Student: This site on the DUF6916 domain-containing protein from Rhodothermales mixes greasy side chains with polar and charged ones. How can a nanobody bury the first kind while satisfying the second?

The target is: MSTLSKREHFEGKEGMTLKVHLDEQTTAELTQIDYNDKSNEQVDGFSAVFEGPVDQAFDQDLHRVEHPDAGPGELFLVPVVGGDPQKRHYELTVANLKDKPPGGDTKGE

The starting nanobody is: QVQLQESGGGLVQAGGSLRLSCAASGSISLILYTTWYRQAPGKQREWVATMSIFGSTYYASSVEGRFTLSRDNAKNTVYLQMNSLKPEDTAVYYCNLLADYLRYWGQGTQVTVSS

Structure prediction before any mutation:
Amino acid sequence: MSTLSKREHFEGKEGMTLKVHLDEQTTAELTQIDYNDKSNEQVDGFSAVFEGPVDQAFDQDLHRVEHPDAGPGELFLVPVVGGDPQKRHYELTVANLKDKPPGGDTKGE
Amino acid sequence: QVQLQESGGGLVQAGGSLRLSCAASGSISLILYTTWYRQAPGKQREWVATMSIFGSTYYASSVEGRFTLSRDNAKNTVYLQMNSLKPEDTAVYYCNLLADYLRYWGQGTQVTVSS
Repeated sequence: MSTLSKREHFEGKEGMTLKVHLDEQTTAELTQIDYNDKSNEQVDGFSAVFEGPVDQAFDQDLHRVEHPDAGPGELFLVPVVGGDPQKRHYELTVANLKDKPPGGDTKGE
Repeated sequence: QVQLQESGGGLVQAGGSLRLSCAASGSISLILYTTWYRQAPGKQREWVATMSIFGSTYYASSVEGRFTLSRDNAKNTVYLQMNSLKPEDTAVYYCNLLADYLRYWGQGTQVTVSS
């Protein structure tokens, strides 16, 4: 099961519905409500915020999900305190190292 | 291969403070999240606090305002400053890293808060 880490699956996708598996027979539906670019000189990264139902809350963990465009994968979702008390909010953070300069040429090492 | 070492646990009186450390060594990867969990005898392990690679911090409601995460990137170490400790904070505290989408666990450090 691969981790869903591509920016294009979340950028501009407010309103998208993501299924999160809570156990083998139970899913919760999250709706993406925010996206933030977090890139800097060393990291290509972003965060996204999702809202979900208060009666299907889940803890921070690596969760199996079904993304409508990318299909099945895994996301590390973190509950965020605050916002609407009638809804639960979760943060996704994705970061990848940017293209490294061609350094560390290690012949045979 | 990443190795984790928790330290800083011990015995402290209620109202006191401790600082836990989670130090990562070995083949160091991109660390997305550092998370502290705790487990008291006879209870389920519970989430305590999380720091993201971008410096965002999140806390369980039972510790918010009393516990603070910080990081020393040069040492690949995350700290949990625990203030205003209560007997209910007594537990083994575990560090967990999410690095390159693999999860690593430490062996735990005991925190005991006496009344």

Tutor: We can compare each mutant with the parent, the best design so far, numbering each chain sequentially rather than by an antibody scheme. Every structure and outcome here is computed, and none is measured.

Student: Does I53N/Y101Q improve binding?

Tutor: No, predicted binding declines sharply. In the parent, binder Ile53 rests on target Ala95 and binder Tyr101 on target Thr3. The mutant has no reliable pose. Amides may replace that packing poorly, but either change could be responsible.

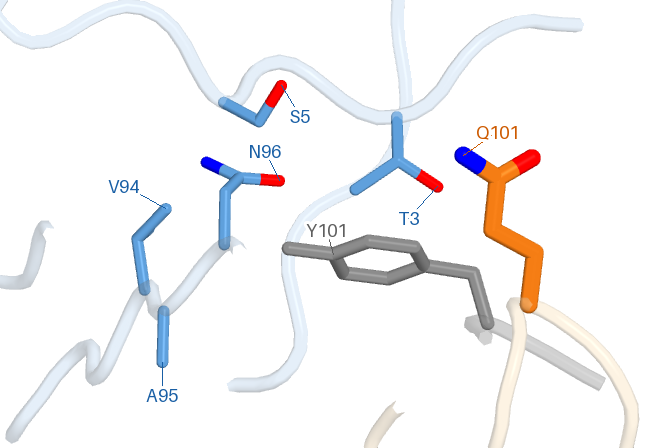
Y101Q overlaid on the parent's pose near target Thr3 and Ala95, with the old side chain gray, the new orange and target residues blue. Only one of the repeated predictions is pictured each time, with dashes for its possible hydrogen bonds; the text goes by what most predictions agree on, which may be fewer bonds.

Student: Is I53F/Y101F a weaker or stronger partner?

Tutor: Weaker, the predictions say, again without a dependable pose. Both replacements are hydrophobic, so greasiness alone seems insufficient. The binder may miss isoleucine's shape, tyrosine's hydroxyl or both.

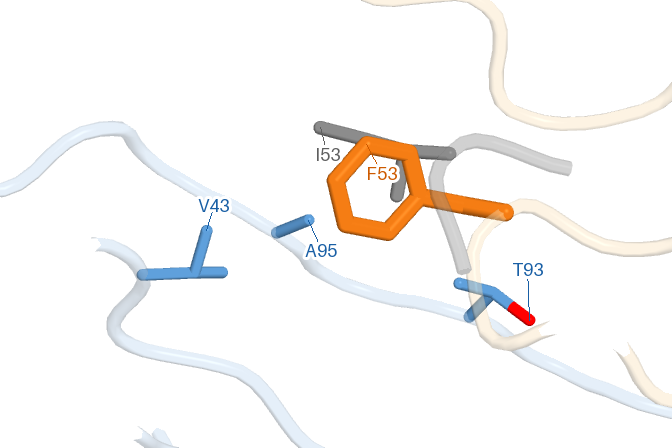
I53F near target Val43, Thr93 and Ala95.

Student: How would you classify T35Y?

Tutor: As affinity-reducing in the model. Binder Thr35 hydrogen-bonds to target Gln60, and with tyrosine the pose becomes uncertain. The ring is probably too bulky.

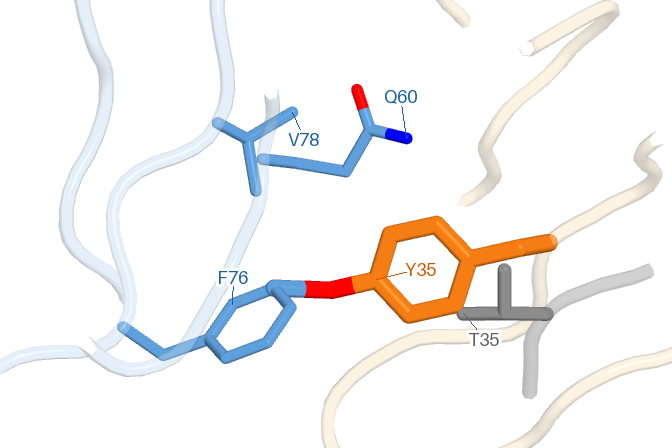
T35Y near target Gln60, Phe76 and Val78.

Student: Does T35D/L98Y bind better?

Tutor: No, predicted binding is on a par. Binder Asp35 keeps the hydrogen bond to target Gln60, and binder Tyr98 lies against target Phe76 as leucine does. Both contacts survive, and the parent stays.

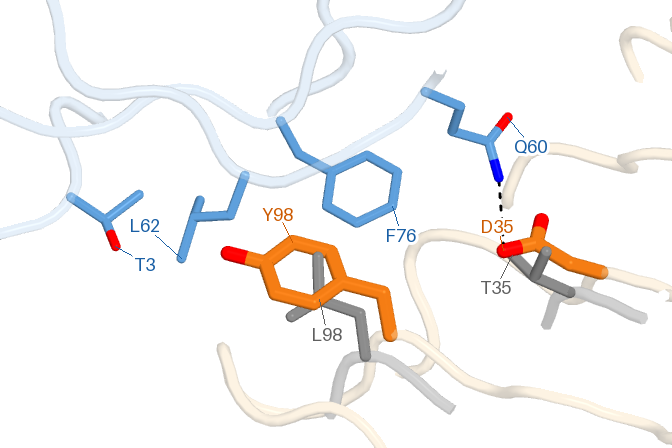
T35D/L98Y near target Gln60, Leu62 and Phe76.

Student: Is T50G weaker or stronger?

Tutor: Apparently neither, as modelled. Binder Thr50 touches and hydrogen-bonds to target Gln60, while glycine makes no lasting contact. Perhaps the parent's other partners for that glutamine, Thr35 and Trp47, suffice.

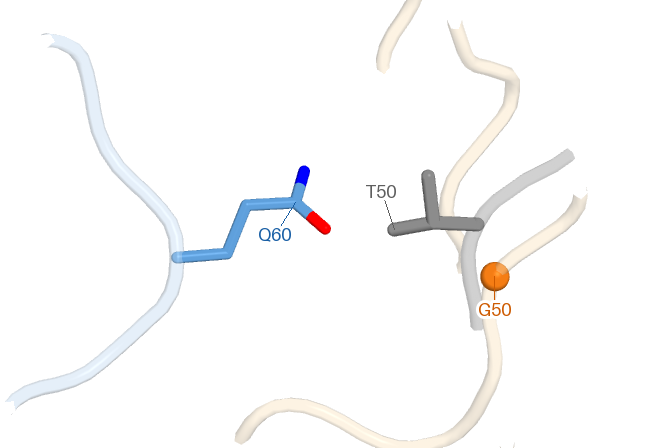
T50G near target Gln60.

Student: Where does Y33E fall?

Tutor: It is predicted to reduce affinity greatly. Binder Tyr33 covers target Phe76, Val78 and Thr93, and hydrogen-bonds to Thr93, including its backbone. Glutamate gives no trustworthy pose, plausibly because it puts a charge on a largely greasy patch near target Glu91.

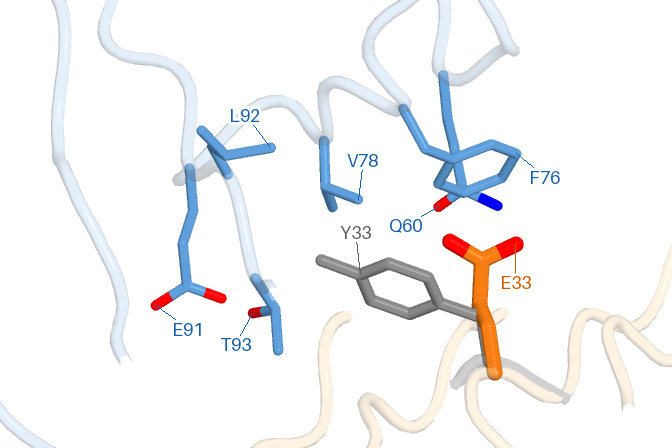
Y33E overlaid on the parent's pose near target Phe76, Val78, Glu91 and Thr93.

Student: Is binding improved by Y33M/T35S?

Tutor: No, it is computed to be about level. Binder Met33 still covers target Phe76 and Val78 but loses Thr93, while binder Ser35 keeps the bond to target Gln60. Binder Tyr37 gains a hydrogen bond to Gln60's backbone, and binder Trp47 reaches target Pro79. These may compensate, but hydrophobic cover looks like position 33's main job.

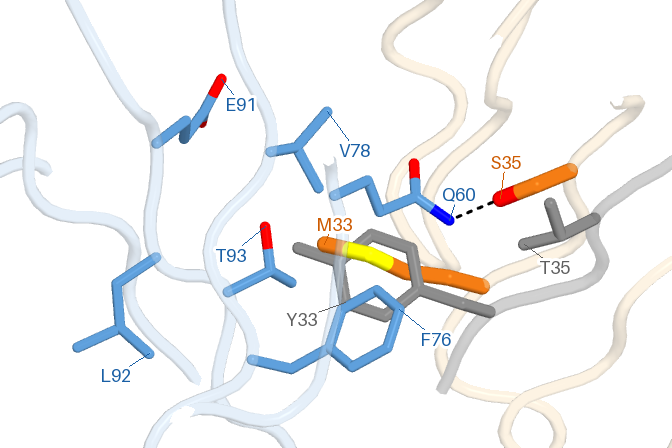
Y33M/T35S near target Gln60, Phe76, Val78 and Thr93.

Student: Does L98F make a weaker or stronger partner?

Tutor: Much stronger, by prediction, and it becomes the parent. Binder Leu98 meets only target Phe76, whereas phenylalanine also reaches target Leu62. The broader ring probably fills this hydrophobic spot better. Tyrosine brings no such gain in T35D/L98Y, though either its hydroxyl or the accompanying aspartate could explain that.

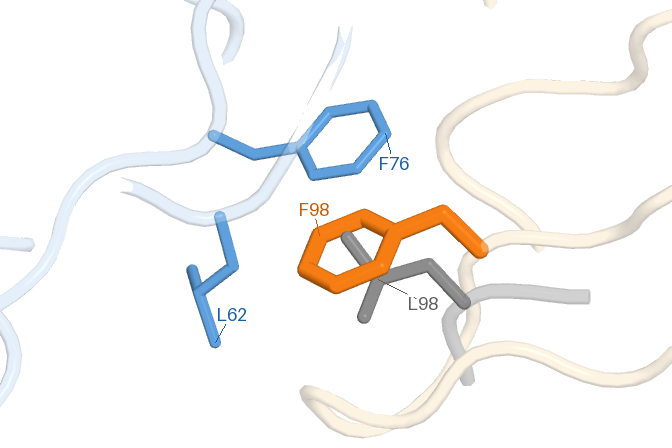
L98F near target Leu62 and Phe76.

Student: How does Y58V classify?

Tutor: As affinity-enhancing in the predictions, so it carries forward. Binder Tyr58 contacts target Val80 and Glu91, hydrogen-bonding to the latter. Valine keeps only Val80, but binder Ser56 takes over the Glu91 bond and binder Tyr101 reaches target Leu62. A smaller side chain may let its neighbours settle better.

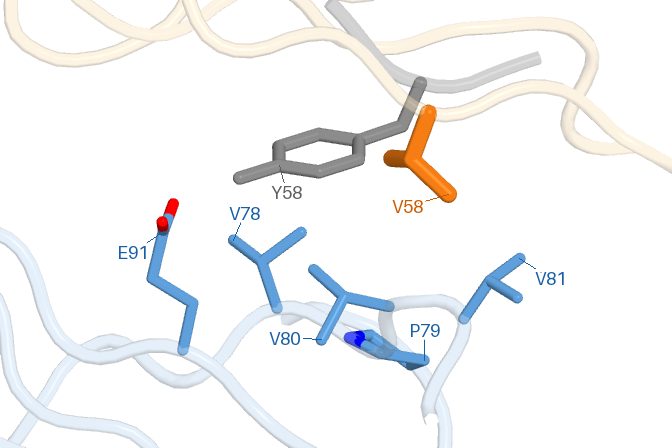
Y58V near target Val80 and Glu91.

Student: Does F98R improve on that?

Tutor: No, modelled binding declines. Arginine still touches target Phe76, but binder Tyr101 loses a hydrogen bond to target Ser5, and binder Arg103 its salt bridge to target Asp61. A flexible, charged side chain probably suits this greasy spot poorly and disturbs CDR3.

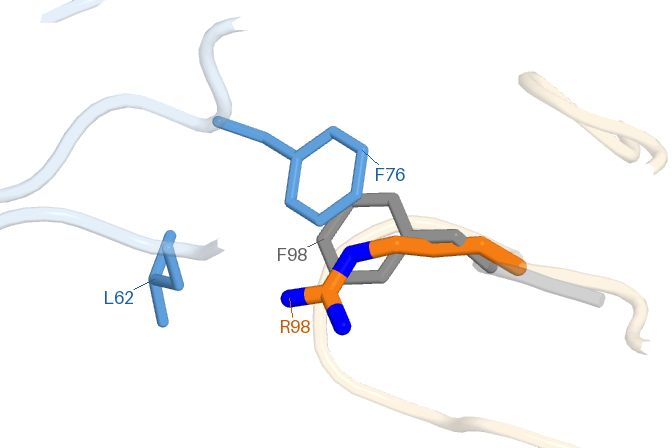
F98R near target Leu62 and Phe76.

Student: Is L30S stronger or weaker?

Tutor: Weaker, the model suggests. Binder Leu30 lies along target Ala95, Asn96 and Leu97, while serine touches only Leu97. It seems too small and polar to cover that stretch of strand.

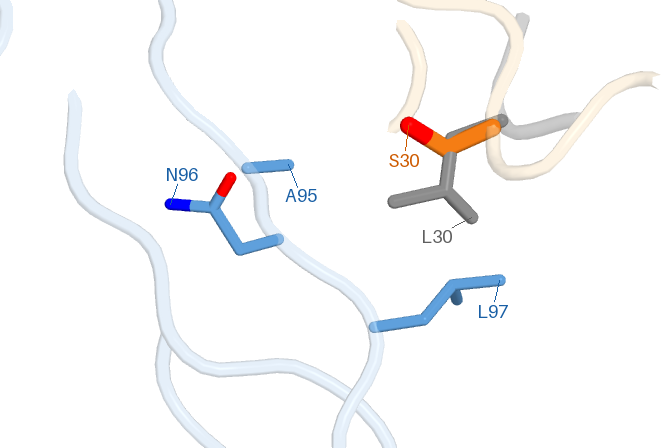
L30S near target Ala95, Asn96 and Leu97.

Student: How would you classify T35Y in the current parent?

Tutor: As strongly affinity-reducing, by computation. A pose with binder Thr35 bonded to target Gln60 again gives way to an uncertain one. Since serine and aspartate are tolerated in their mutants, size is the likely problem.

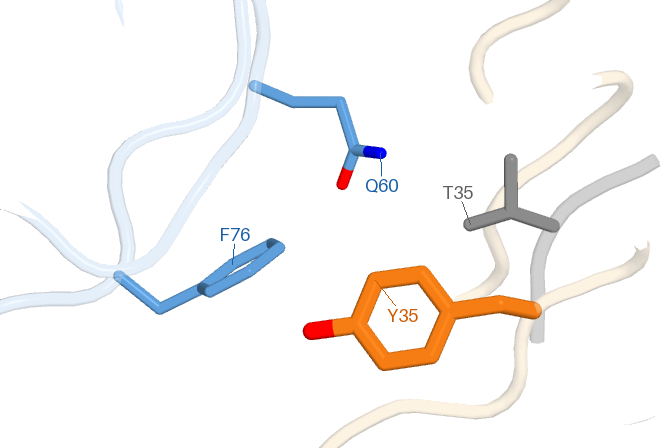
T35Y near target Gln60 and Phe76.

Student: Does V58L/R103N improve binding?

Tutor: Yes, predicted binding improves, making this the parent. Binder Leu58 keeps target Val80, while binder Asn103 gives up the salt bridge and only grazes target Asp61, Leu62 and Phe76. Binder Phe98 regains its contact with target Leu62, and binder Tyr101 meets target Thr3 and hydrogen-bonds to Ala95's backbone.

Three binder-to-target contacts also disappear: Leu32 with Ala95, Ser56 with Glu91, and Tyr101 with Ser5. With such mixed shifts, the contacts don't clearly explain the gain, and neither change alone can take the credit.

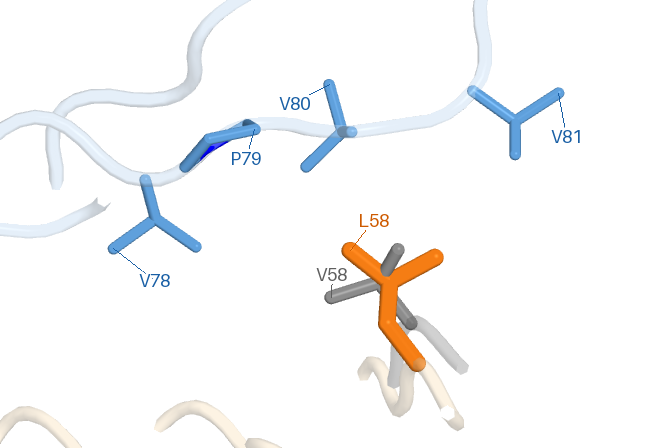
V58L near target Val78, Pro79 and Val80.

Student: Is S56R/N103Q a weaker or stronger partner?

Tutor: Stronger, as predicted, and both changes are kept. Binder Ser56 hardly reaches target Glu91, whereas arginine lies against Val80 and Glu91 and forms a salt bridge with the latter. Binder Gln103, one carbon longer than asparagine, hydrogen-bonds to target Asp61 and leans on Phe76. Binder Tyr101 adds a bond to target Asn96. Extra reach plausibly helps, though the two effects can't be separated.

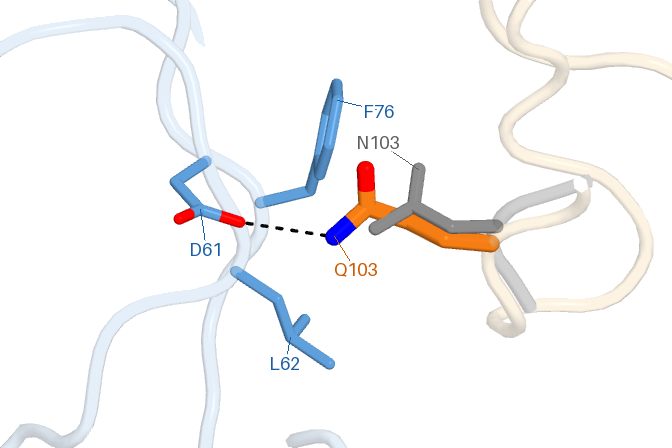
N103Q near target Asp61, Leu62 and Phe76.

Student: What class is L30I?

Tutor: Neutral in the model, so leucine stays. Isoleucine holds target Ala95, Asn96 and Leu97 but drops Val43, which this parent's Leu30 touches. Binder Leu32 regains target Ala95, perhaps evening the trade.

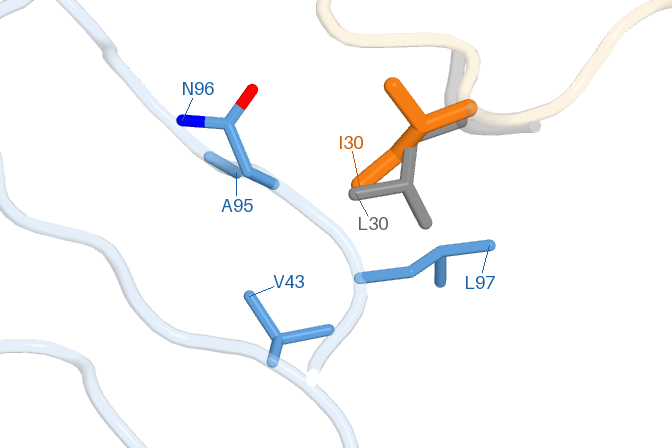
L30I near target Val43, Ala95, Asn96 and Leu97.

Student: Does F54Q/L58I bind better?

Tutor: No, binding is expected to decline. Binder Phe54 spans target Lys38, Val43, Gly45 and Thr93, while glutamine keeps only Lys38. Binder Ile58 loses target Val80 and just brushes Val78 and Pro79. Binder Arg56 stops packing against target Val80 and Glu91, though binder Tyr101 gains packing on target Asn96. Lost hydrophobic cover probably matters, but either change could be the cause.

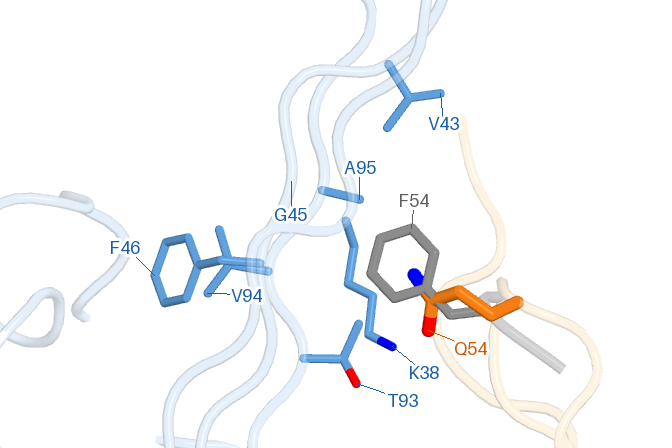
F54Q near target Lys38, Val43, Gly45 and Thr93.

Student: Which design is best overall?

Tutor: The one carrying S56R/Y58L/L98F/R103Q relative to the start. It is predicted to bind far better, and its modelled interface is confident.

Its sequence is: QVQLQESGGGLVQAGGSLRLSCAASGSISLILYTTWYRQAPGKQREWVATMSIFGRTLYASSVEGRFTLSRDNAKNTVYLQMNSLKPEDTAVYYCNLFADYLQYWGQGTQVTVSS

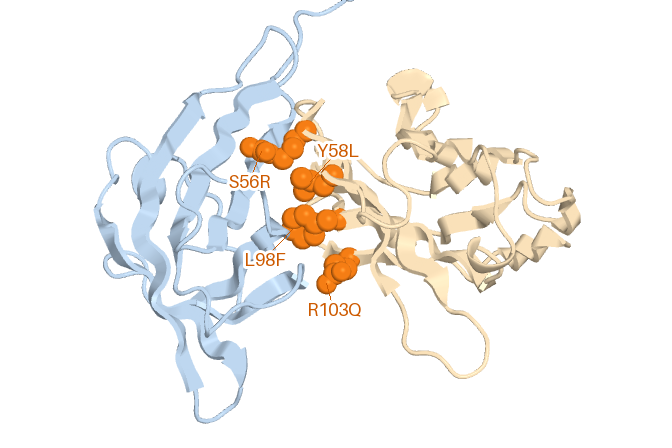
The final complex, with the target pale blue, the binder pale orange and side chains differing from the start as orange spheres.

Student: What does this target want from a binder?

Tutor: The predictions favor hydrophobic cover of its strands. On the binder, that means Phe98 against target Leu62 and Phe76, Tyr33 or perhaps methionine over target Phe76 and Val78, and leucine or isoleucine at 30 along target Ala95 to Leu97. Leucine or valine at 58 suits target Val80. Binder Ile53, Phe54 and Tyr101 look worth keeping, though each is only replaced alongside another change.

For the polar groups, they favor a small hydrogen-bonding side chain at binder position 35 for target Gln60 and, as a pair, binder Arg56 and Gln103 for target Glu91 and Asp61. Binder Thr50 and the original Asp61 salt bridge appear dispensable. On the binder, they argue against a bulky ring at 35, glutamate at 33, arginine at 98 and serine at 30.